The target is a rubrerythrin diiron-binding domain-containing protein from unclassified Candidatus Bathyarchaeota.

Target sequence: MVMDMEKWTVEKALEVGAEMELESYTLYTKTAEKATYPGAKKLLMELAADEKRHREYFLQGLKDPKNVKMRTLKEHIPDLKITDKLVKVPLDPMADYPQILIYAAQREKTTHDFYVQIARRFKDTELGKMFNNFAKEELRHKYLIEKEYDDVVLAEM

Starting minibinder: DSDSNLLSVTFWLMDVAMKALKKNGGYSPEVKEAVLKRADELKKKYPPEDVAKGLNPVLKFLALKAYNEAQ

Predicted starting complex, target first:
């Protein structure tokens, strides 16, 4: 038997979201512990706080799906696409800070696209609204990371 | 449609990954292998390019998990 994907449920979407946010949270907090560039620690901890908040919403949804309420985010968030054209960077324990930023921006794009797909599956529901909002926040994370990458690259000029 | 295929493949493979991680108590090459084996089985139902596209975010998740555990 290959698959029974009609069983994909609200609970599975929330569980996947929670796990993805945990790993992003962990990346940002551990990278912040090693940060040496001006402002890098503060940026990374702000991103980590956002990922932790997203995870908390997902976990609350698992406990009580009826009480998930989300305000629709209507802000435009630009996509700079600075790292989209760079060589894909595999995460290596010896990766330097600019390499981690490239990976993180590319991952934020992947996460954004994934959350948009989930939101389409749950269109016109509070869950869909939640995933659309978090997709926008992941795009904002990509924007902030790419600005930081530019600052680091320019600082070496 | 193609978007539905990608979502189904990704969610199924994420479920496999999360169950394998729980059983193993963390990342190991056997976790990645379990995911790759299931991806090969999905090629019986889905076009190979859809399986590859759906697999990609799962492999990135596992790579990040492995990196985070090594730190």
């Amino acid at each position: 038997m290959v698959m029974d994907m009609e069983k994909w449920t609200v609970e599975k979407a929330l569980e996947v979201g929670a796990e993805m946010e945990l790993e992003s949270y962990t990346l940002y907090t551990k990278t912040a512990e090693k940060a040496t560039y001006p402002g890098a620690k503060k940026l990374l901890m702000e991103l980590a706080a956002d990922e932790k908040r997203h995870r908390e919403y997902f976990l609350q949804g698992l406990k009580d799906p009826k009480n998930v309420k989300m305000r629709t985010l209507k802000e435009h968030i630009p996509d700079l696409k600075i790292t989209d054209k760079l060589v894909k960077v595999p995460l290596d324990p010896m990766a330097d800070y600019p390499q981690i930023l490239i990976y993180a921006a590319q991952r934020e794009k992947t996460t954004h696209d994934f959350y948009v797909q989930i939101a389409r599956r749950f269109k016109d529901t509070e869950l869909g609204k939640m995933f659309n909002n978090f997709a926008k926040e992941e795009l904002r994370h990509k924007y902030l990371i790419e600005k930081e990458y530019d600052d680091v690259v320019l600082a070496e000029m | 449609d193609s978007d539905s295929n990608l979502l189904s493949v990704t969610f199924w493979l994420m479920d496999v990954a999360m169950k394998a991680l729980k059983k193993n108590g963390g990342y190991s090459p056997e976790v990645k292998e379990a995911v790759l084996k299931r991806a090969d089985e999905l090629k019986k139902k889905y076009p190979p390019e859809d399986v590859a596209k759906g697999l990609n975010p799962v492999l990135k998740f596992l790579a990040l998990k492995a990196y985070n555990e090594a730190q």

None of these binders has been made or assayed, so every structure and binding effect is a prediction.

## Round 1: Tyr46Asn

Binder Tyr46, in a loop, only grazes target Met5. Tyr46Asn is predicted to destabilize the complex severely, leaving no reliable pose, so the starting design remains the parent sequence. That faint contact doesn't explain the loss; the ring may support the binder's own fold.

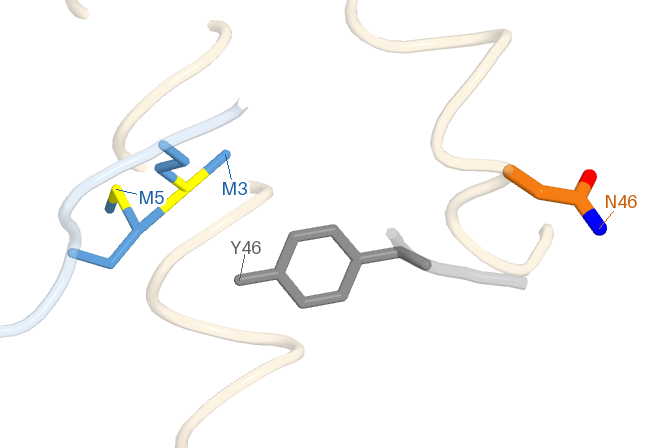
Tyr46Asn overlaid on the parent pose near target Met3 and Met5, with the old side chain gray, the new one orange and target residues blue. These views use one predicted model apiece and draw its polar contacts as dashes; the text follows the consensus of the predictions, so the two can differ.

## Round 2: Phe11Asp and Trp12Phe

On helix 1, Phe11 lies against target Trp8, Phe114 and Ile118, and Trp12 against target Met3 and Met5. Together, the edits are predicted to destabilize the complex greatly. Asp11 keeps target Trp8 and pairs with Arg121 but loses Phe114 and Ile118, while Phe12 keeps only Met5. A charge in a hydrophobic patch is the likelier problem, though neither edit is isolated.

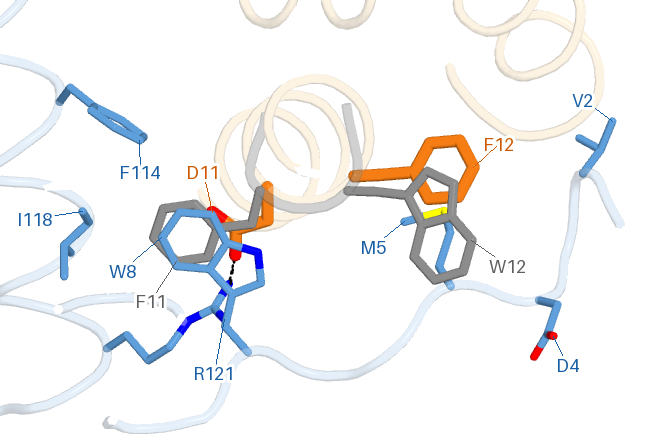
Phe11Asp and Trp12Phe with target Met5, Trp8, Phe114, Ile118 and Arg121.

## Round 3: Tyr67Ile

Tyr67 on helix 3 nestles among target Leu27, Leu91, Asp92 and Pro93. Isoleucine brings a large predicted destabilization, and the binder cannot be placed reliably. A short, branched side chain probably cannot span the surface the ring covers.

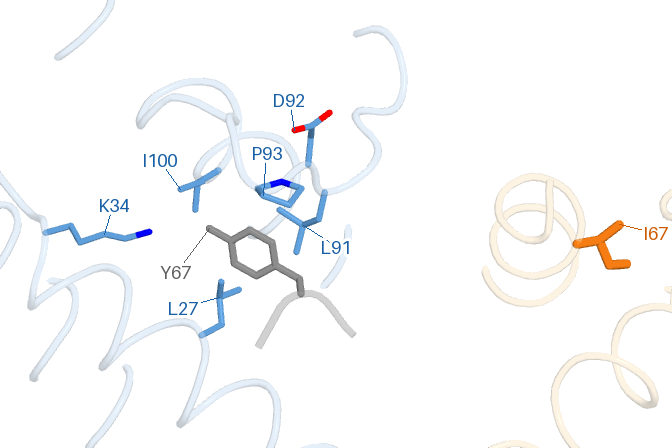
Tyr67Ile overlaid on the parent pose beside target Leu27, Leu91, Asp92 and Pro93.

## Round 4: Lys45Thr

Lys45 on helix 2 has no lasting contact with the target. Predicted stability is about the same with threonine, which also finds no partner. The parent sequence stays.

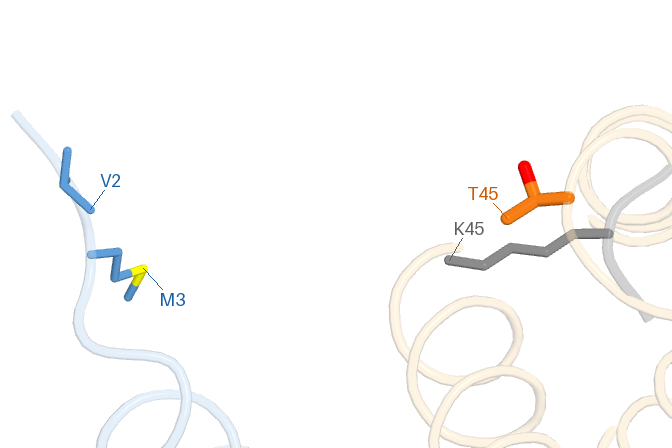
Lys45Thr with target Val2 and Met3.

## Round 5: Asp15Trp

Asp15 on helix 1 forms a salt bridge with target Lys12. Tryptophan here is predicted to destabilize the complex sharply. No dependable pose emerges, but lost charge pairing and added bulk are both plausible causes.

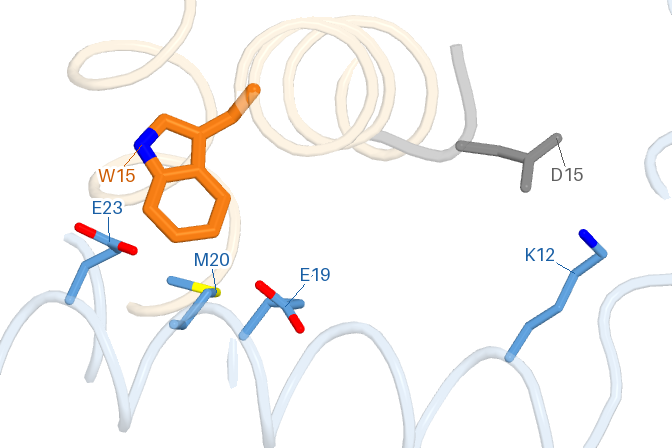
Asp15Trp overlaid on the parent pose near target Lys12, Glu19, Met20 and Glu23.

## Round 6: Leu6Ile and Tyr67Trp

Leu6 on helix 1 brushes target Gln117, while Tyr67 sits between target Leu27 and the Leu91 to Pro93 loop. The pair is predicted to be strongly destabilizing, with no trustworthy pose. An ill-fitting indole is the natural suspect, although this round cannot separate the edits.

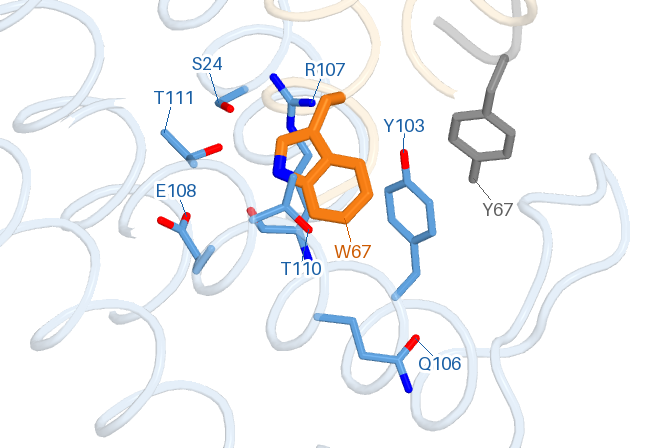
Tyr67Trp overlaid on the parent pose, with target Ser24, Tyr103, Arg107 and Thr110.

## Round 7: Trp12Ala

This edit removes the helix 1 indole that rests on target Met3 and Met5. It is predicted to stabilize the complex and enters the parent sequence. Ala12 makes no steady contact, and binder Phe11 loses target Trp8, so the contacts don't explain the gain. Perhaps the bulky ring crowds the target's N-terminal segment.

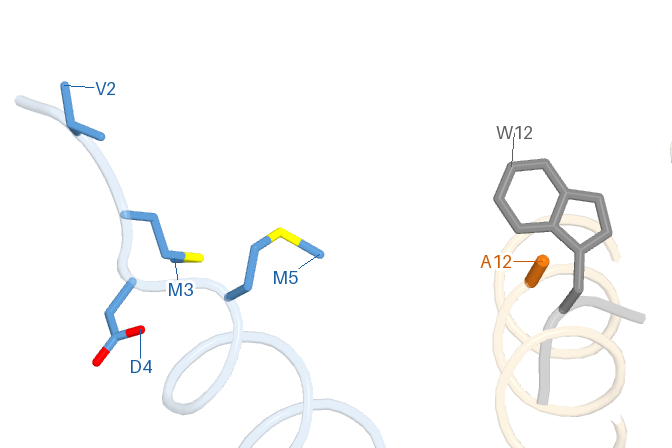
Trp12Ala with target Val2, Met3, Asp4 and Met5.

## Round 8: Leu7Phe and Leu64Phe

Leu7 on helix 1 touches target Phe114, Gln117, Ile118 and Arg121; Leu64 on helix 3 touches target Glu23, Leu27, Tyr103 and Arg107. Enlarging both is predicted to destabilize the complex. The binder shifts: Phe7 loses target Phe114 and Ile118, and Phe64 trades target Glu23 and Leu27 for Thr110. One or both rings may be too large to seat properly.

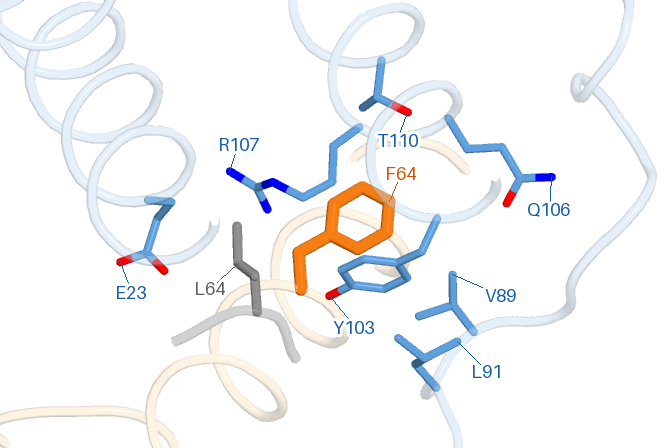
Leu64Phe with target Glu23, Tyr103, Arg107 and Thr110.

## Round 9: Leu7Thr and Asn68Asp

Leu7 covers the patch around target Phe114 and Ile118. Asn68 on helix 3 hydrogen-bonds to target Glu23, including its backbone, and contacts Thr26 and Lys30. Editing both is predicted to destabilize the complex badly, and no reliable pose results. Threonine probably gives up hydrophobic burial, while aspartate would face another acid.

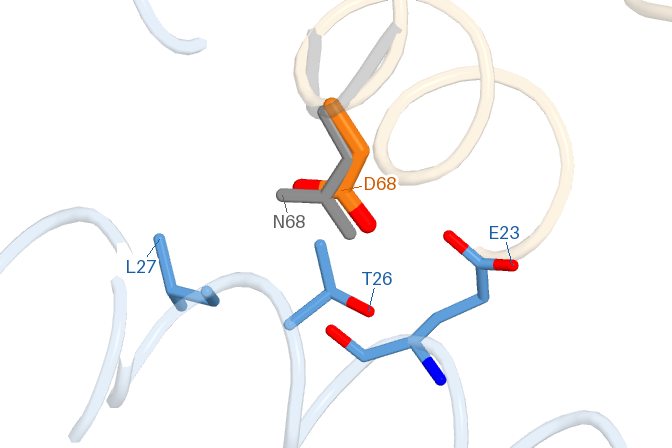
Asn68Asp overlaid on the parent pose beside target Glu23, Thr26 and Leu27.

## Round 10: Ser4Asp and Lys60Gln

Ser4 on helix 1 has no regular partner. Lys60 on helix 3 hydrogen-bonds to target Thr110 but sits near the positive target Lys88. The edits are predicted to stabilize the complex, and both are carried forward.

Gln60 keeps the hydrogen bond, packs against Thr110 and adds a backbone hydrogen bond to target Tyr103. Binder Asn56 now bonds to Lys88, while Asp4 has no steady contact. Relief of charge repulsion is a reasonable explanation, though neither edit is tested alone.

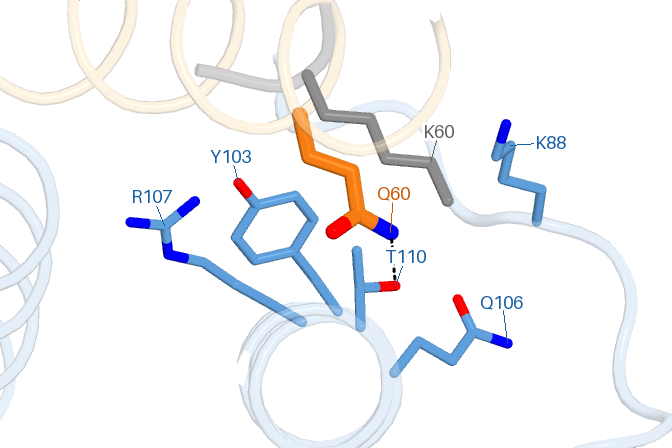
Lys60Gln with target Lys88, Tyr103 and Thr110.

## Round 11: Asn68Asp

Here Asn68, the hydrogen-bond partner of target Glu23, changes by itself. The prediction is a less stable complex. Asp68 retains target Thr26 and Lys30 but loses its bonds to Glu23, probably because a carboxylate cannot donate them and repels the glutamate. The steeper drop in round 9 suggests Leu7Thr also hurts, though the parent sequences differ.

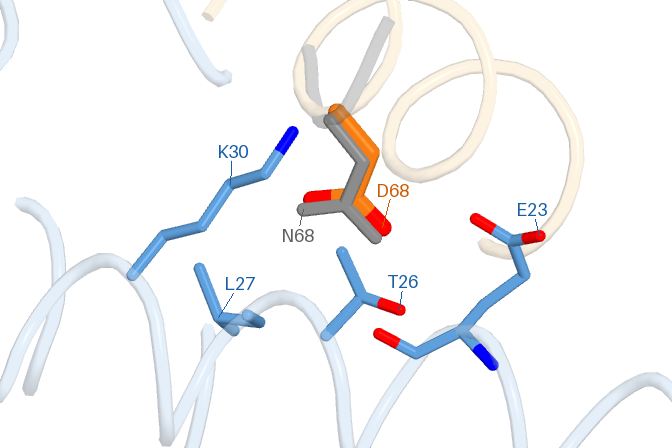
Asn68Asp with target Glu23, Thr26, Leu27 and Lys30.

## Round 12: Leu6His

In the current parent sequence, Leu6 leans on target Gln117. Histidine leaves predicted stability essentially unchanged and is not kept. It only skims Gln117, suggesting this contact contributes little.

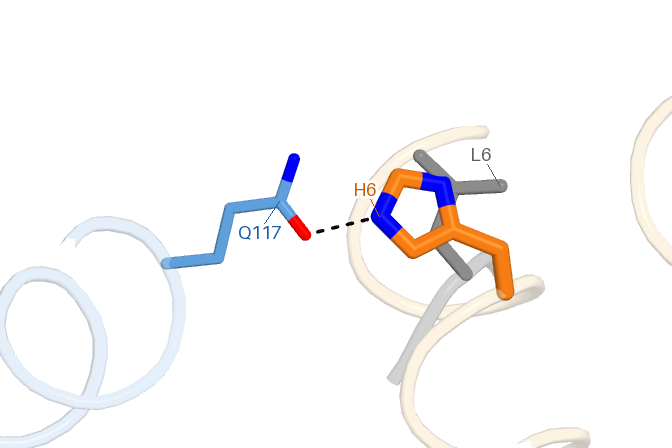
Leu6His beside target Gln117.

## Round 13: Leu6Val and Ala63Lys

Leu6 contacts target Gln117, and Ala63 on helix 3 just reaches target Leu91. These edits are predicted to neither stabilize nor destabilize the complex appreciably, so the parent sequence stands. Lys63 lies along target Leu91 and Tyr103, but Val6 hardly meets Gln117 and binder Pro57 loses target Thr110. The changes may cancel, or each may be minor.

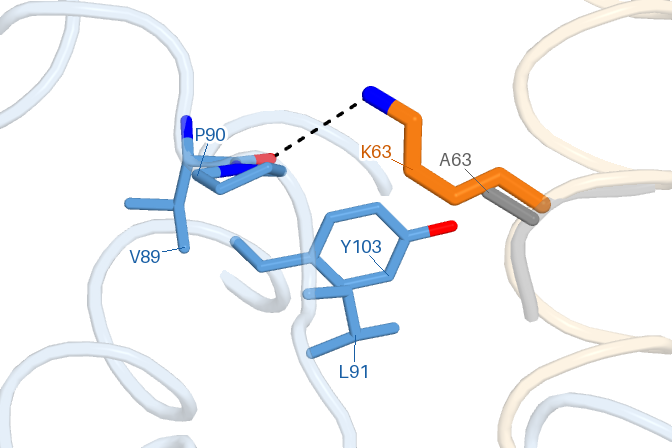
Ala63Lys with target Val89, Pro90, Leu91 and Tyr103.

## Round 14: Leu6Ile and Pro57Val

Leu6 rests on target Gln117, and Pro57, early in helix 3, on target Thr110. The combination is predicted to stabilize the complex and becomes the parent sequence.

Val57 keeps Thr110, while Ile6 only grazes Gln117. Binder Asp3 gains a hydrogen bond to Gln117, and binder Ser8 gains one to the backbone of target Glu6. The helices may settle better, but credit cannot be divided. Isoleucine's tolerance here also points toward Tyr67Trp as the trouble in round 6.

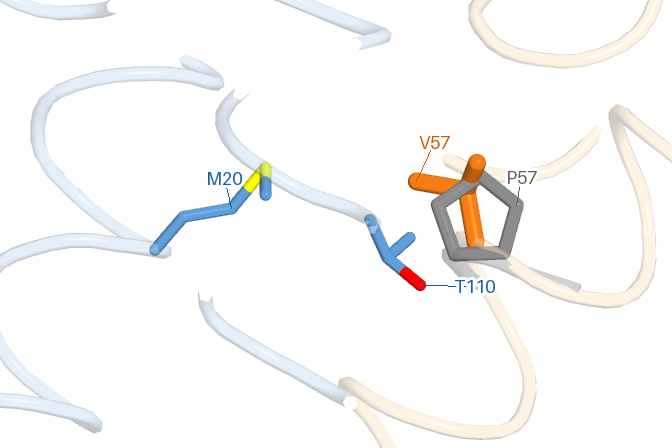
Pro57Val with target Met20 and Thr110.

## Round 15: Leu64Met

Leu64 fills the space among target Glu23, Leu27, Tyr103 and Arg107. Methionine is predicted to be about neutral and is not adopted. It keeps those partners and adds target Ser24, so a flexible aliphatic chain appears to fit as well as leucine.

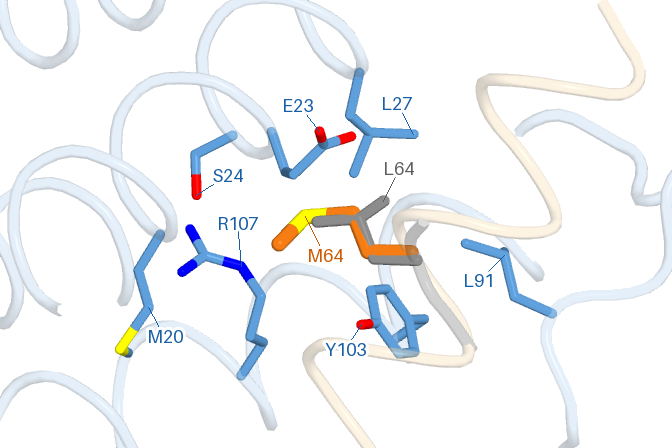
Leu64Met with target Glu23, Ser24, Leu27, Tyr103 and Arg107.

## Round 16: Leu42Gln and Lys44Thr

On helix 2, Leu42 touches target Glu6, while Lys44 has no persistent partner. Predicted stability hardly moves, and the parent sequence is retained. Neither new residue engages the target, and binder Ser8, Ala12 and Arg38 lose contacts with Glu6, which suggests these are dispensable.

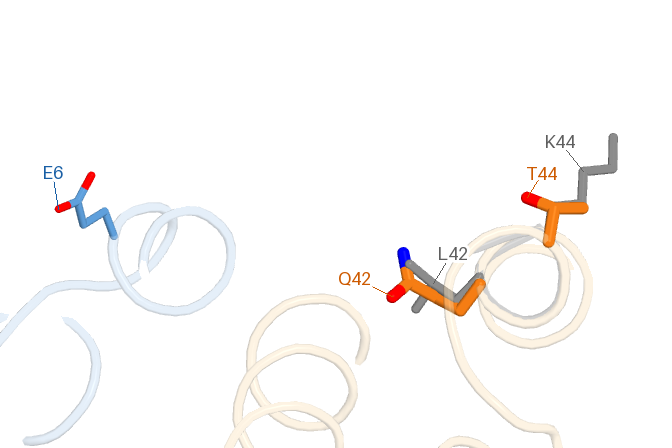
Leu42Gln and Lys44Thr with target Glu6.

## Round 17: Lys45Glu

Lys45 now forms a salt bridge with target Glu6. Reversing its charge is predicted to leave the complex about as stable, and the edit is not kept. The bridge disappears, and binder Ser8 moves from target Glu6 to Lys7. As with threonine in round 4, position 45 seems to matter little.

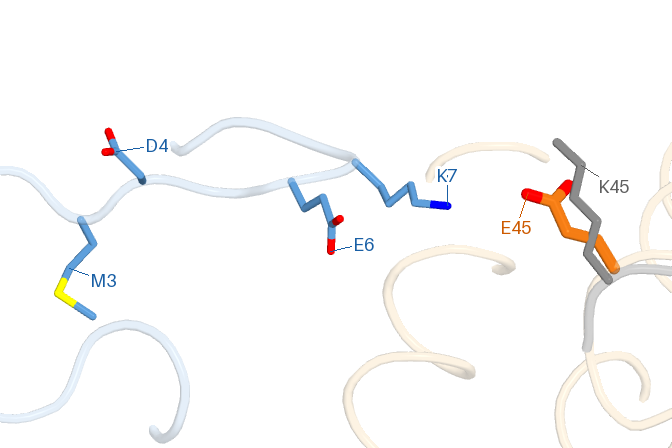
Lys45Glu with target Met3, Asp4, Glu6 and Lys7.

## The resulting design

The best design carries Ser4Asp, Leu6Ile, Trp12Ala, Pro57Val and Lys60Gln. It is predicted to form a far more stable complex than the start, with a confidently modelled interface.

Final sequence: DSDDNILSVTFALMDVAMKALKKNGGYSPEVKEAVLKRADELKKKYPPEDVAKGLNVVLQFLALKAYNEAQ

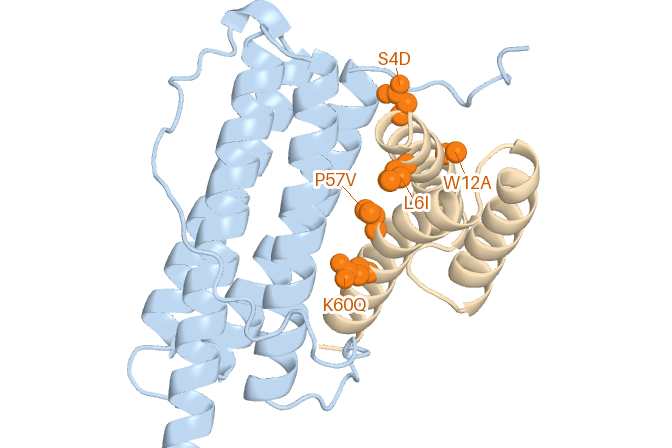
The whole final complex, with the target pale blue, the binder pale orange and side chains that differ from the start as orange spheres.

On helix 1, the predictions favor Leu7 and Phe11 against the hydrophobic patch of target Trp8, Phe114 and Ile118. Acids border it: in the final model, binder Asp15, Asp3 and Asp4 pair with target Lys12, Arg120 and Arg121, respectively. Position 12 does better with alanine than tryptophan.

On helix 3, they favor leucine or methionine at 64, tyrosine at 67 and asparagine at 68 to donate hydrogen bonds to target Glu23. Val57 and an uncharged Gln60 near target Thr110 are also favored, though each is supported only by a paired edit. Binder positions 6, 42, 44 and 45 tolerate the changes made there when the main contacts are preserved, whereas loop residue Tyr46 is worth keeping.

The predictions argue against polar replacements at 7 and 11, enlarging 7 and 64 together, tryptophan at 15, reshaping the ring at 67, and placing like charges beside target Glu23 or, probably, Lys88.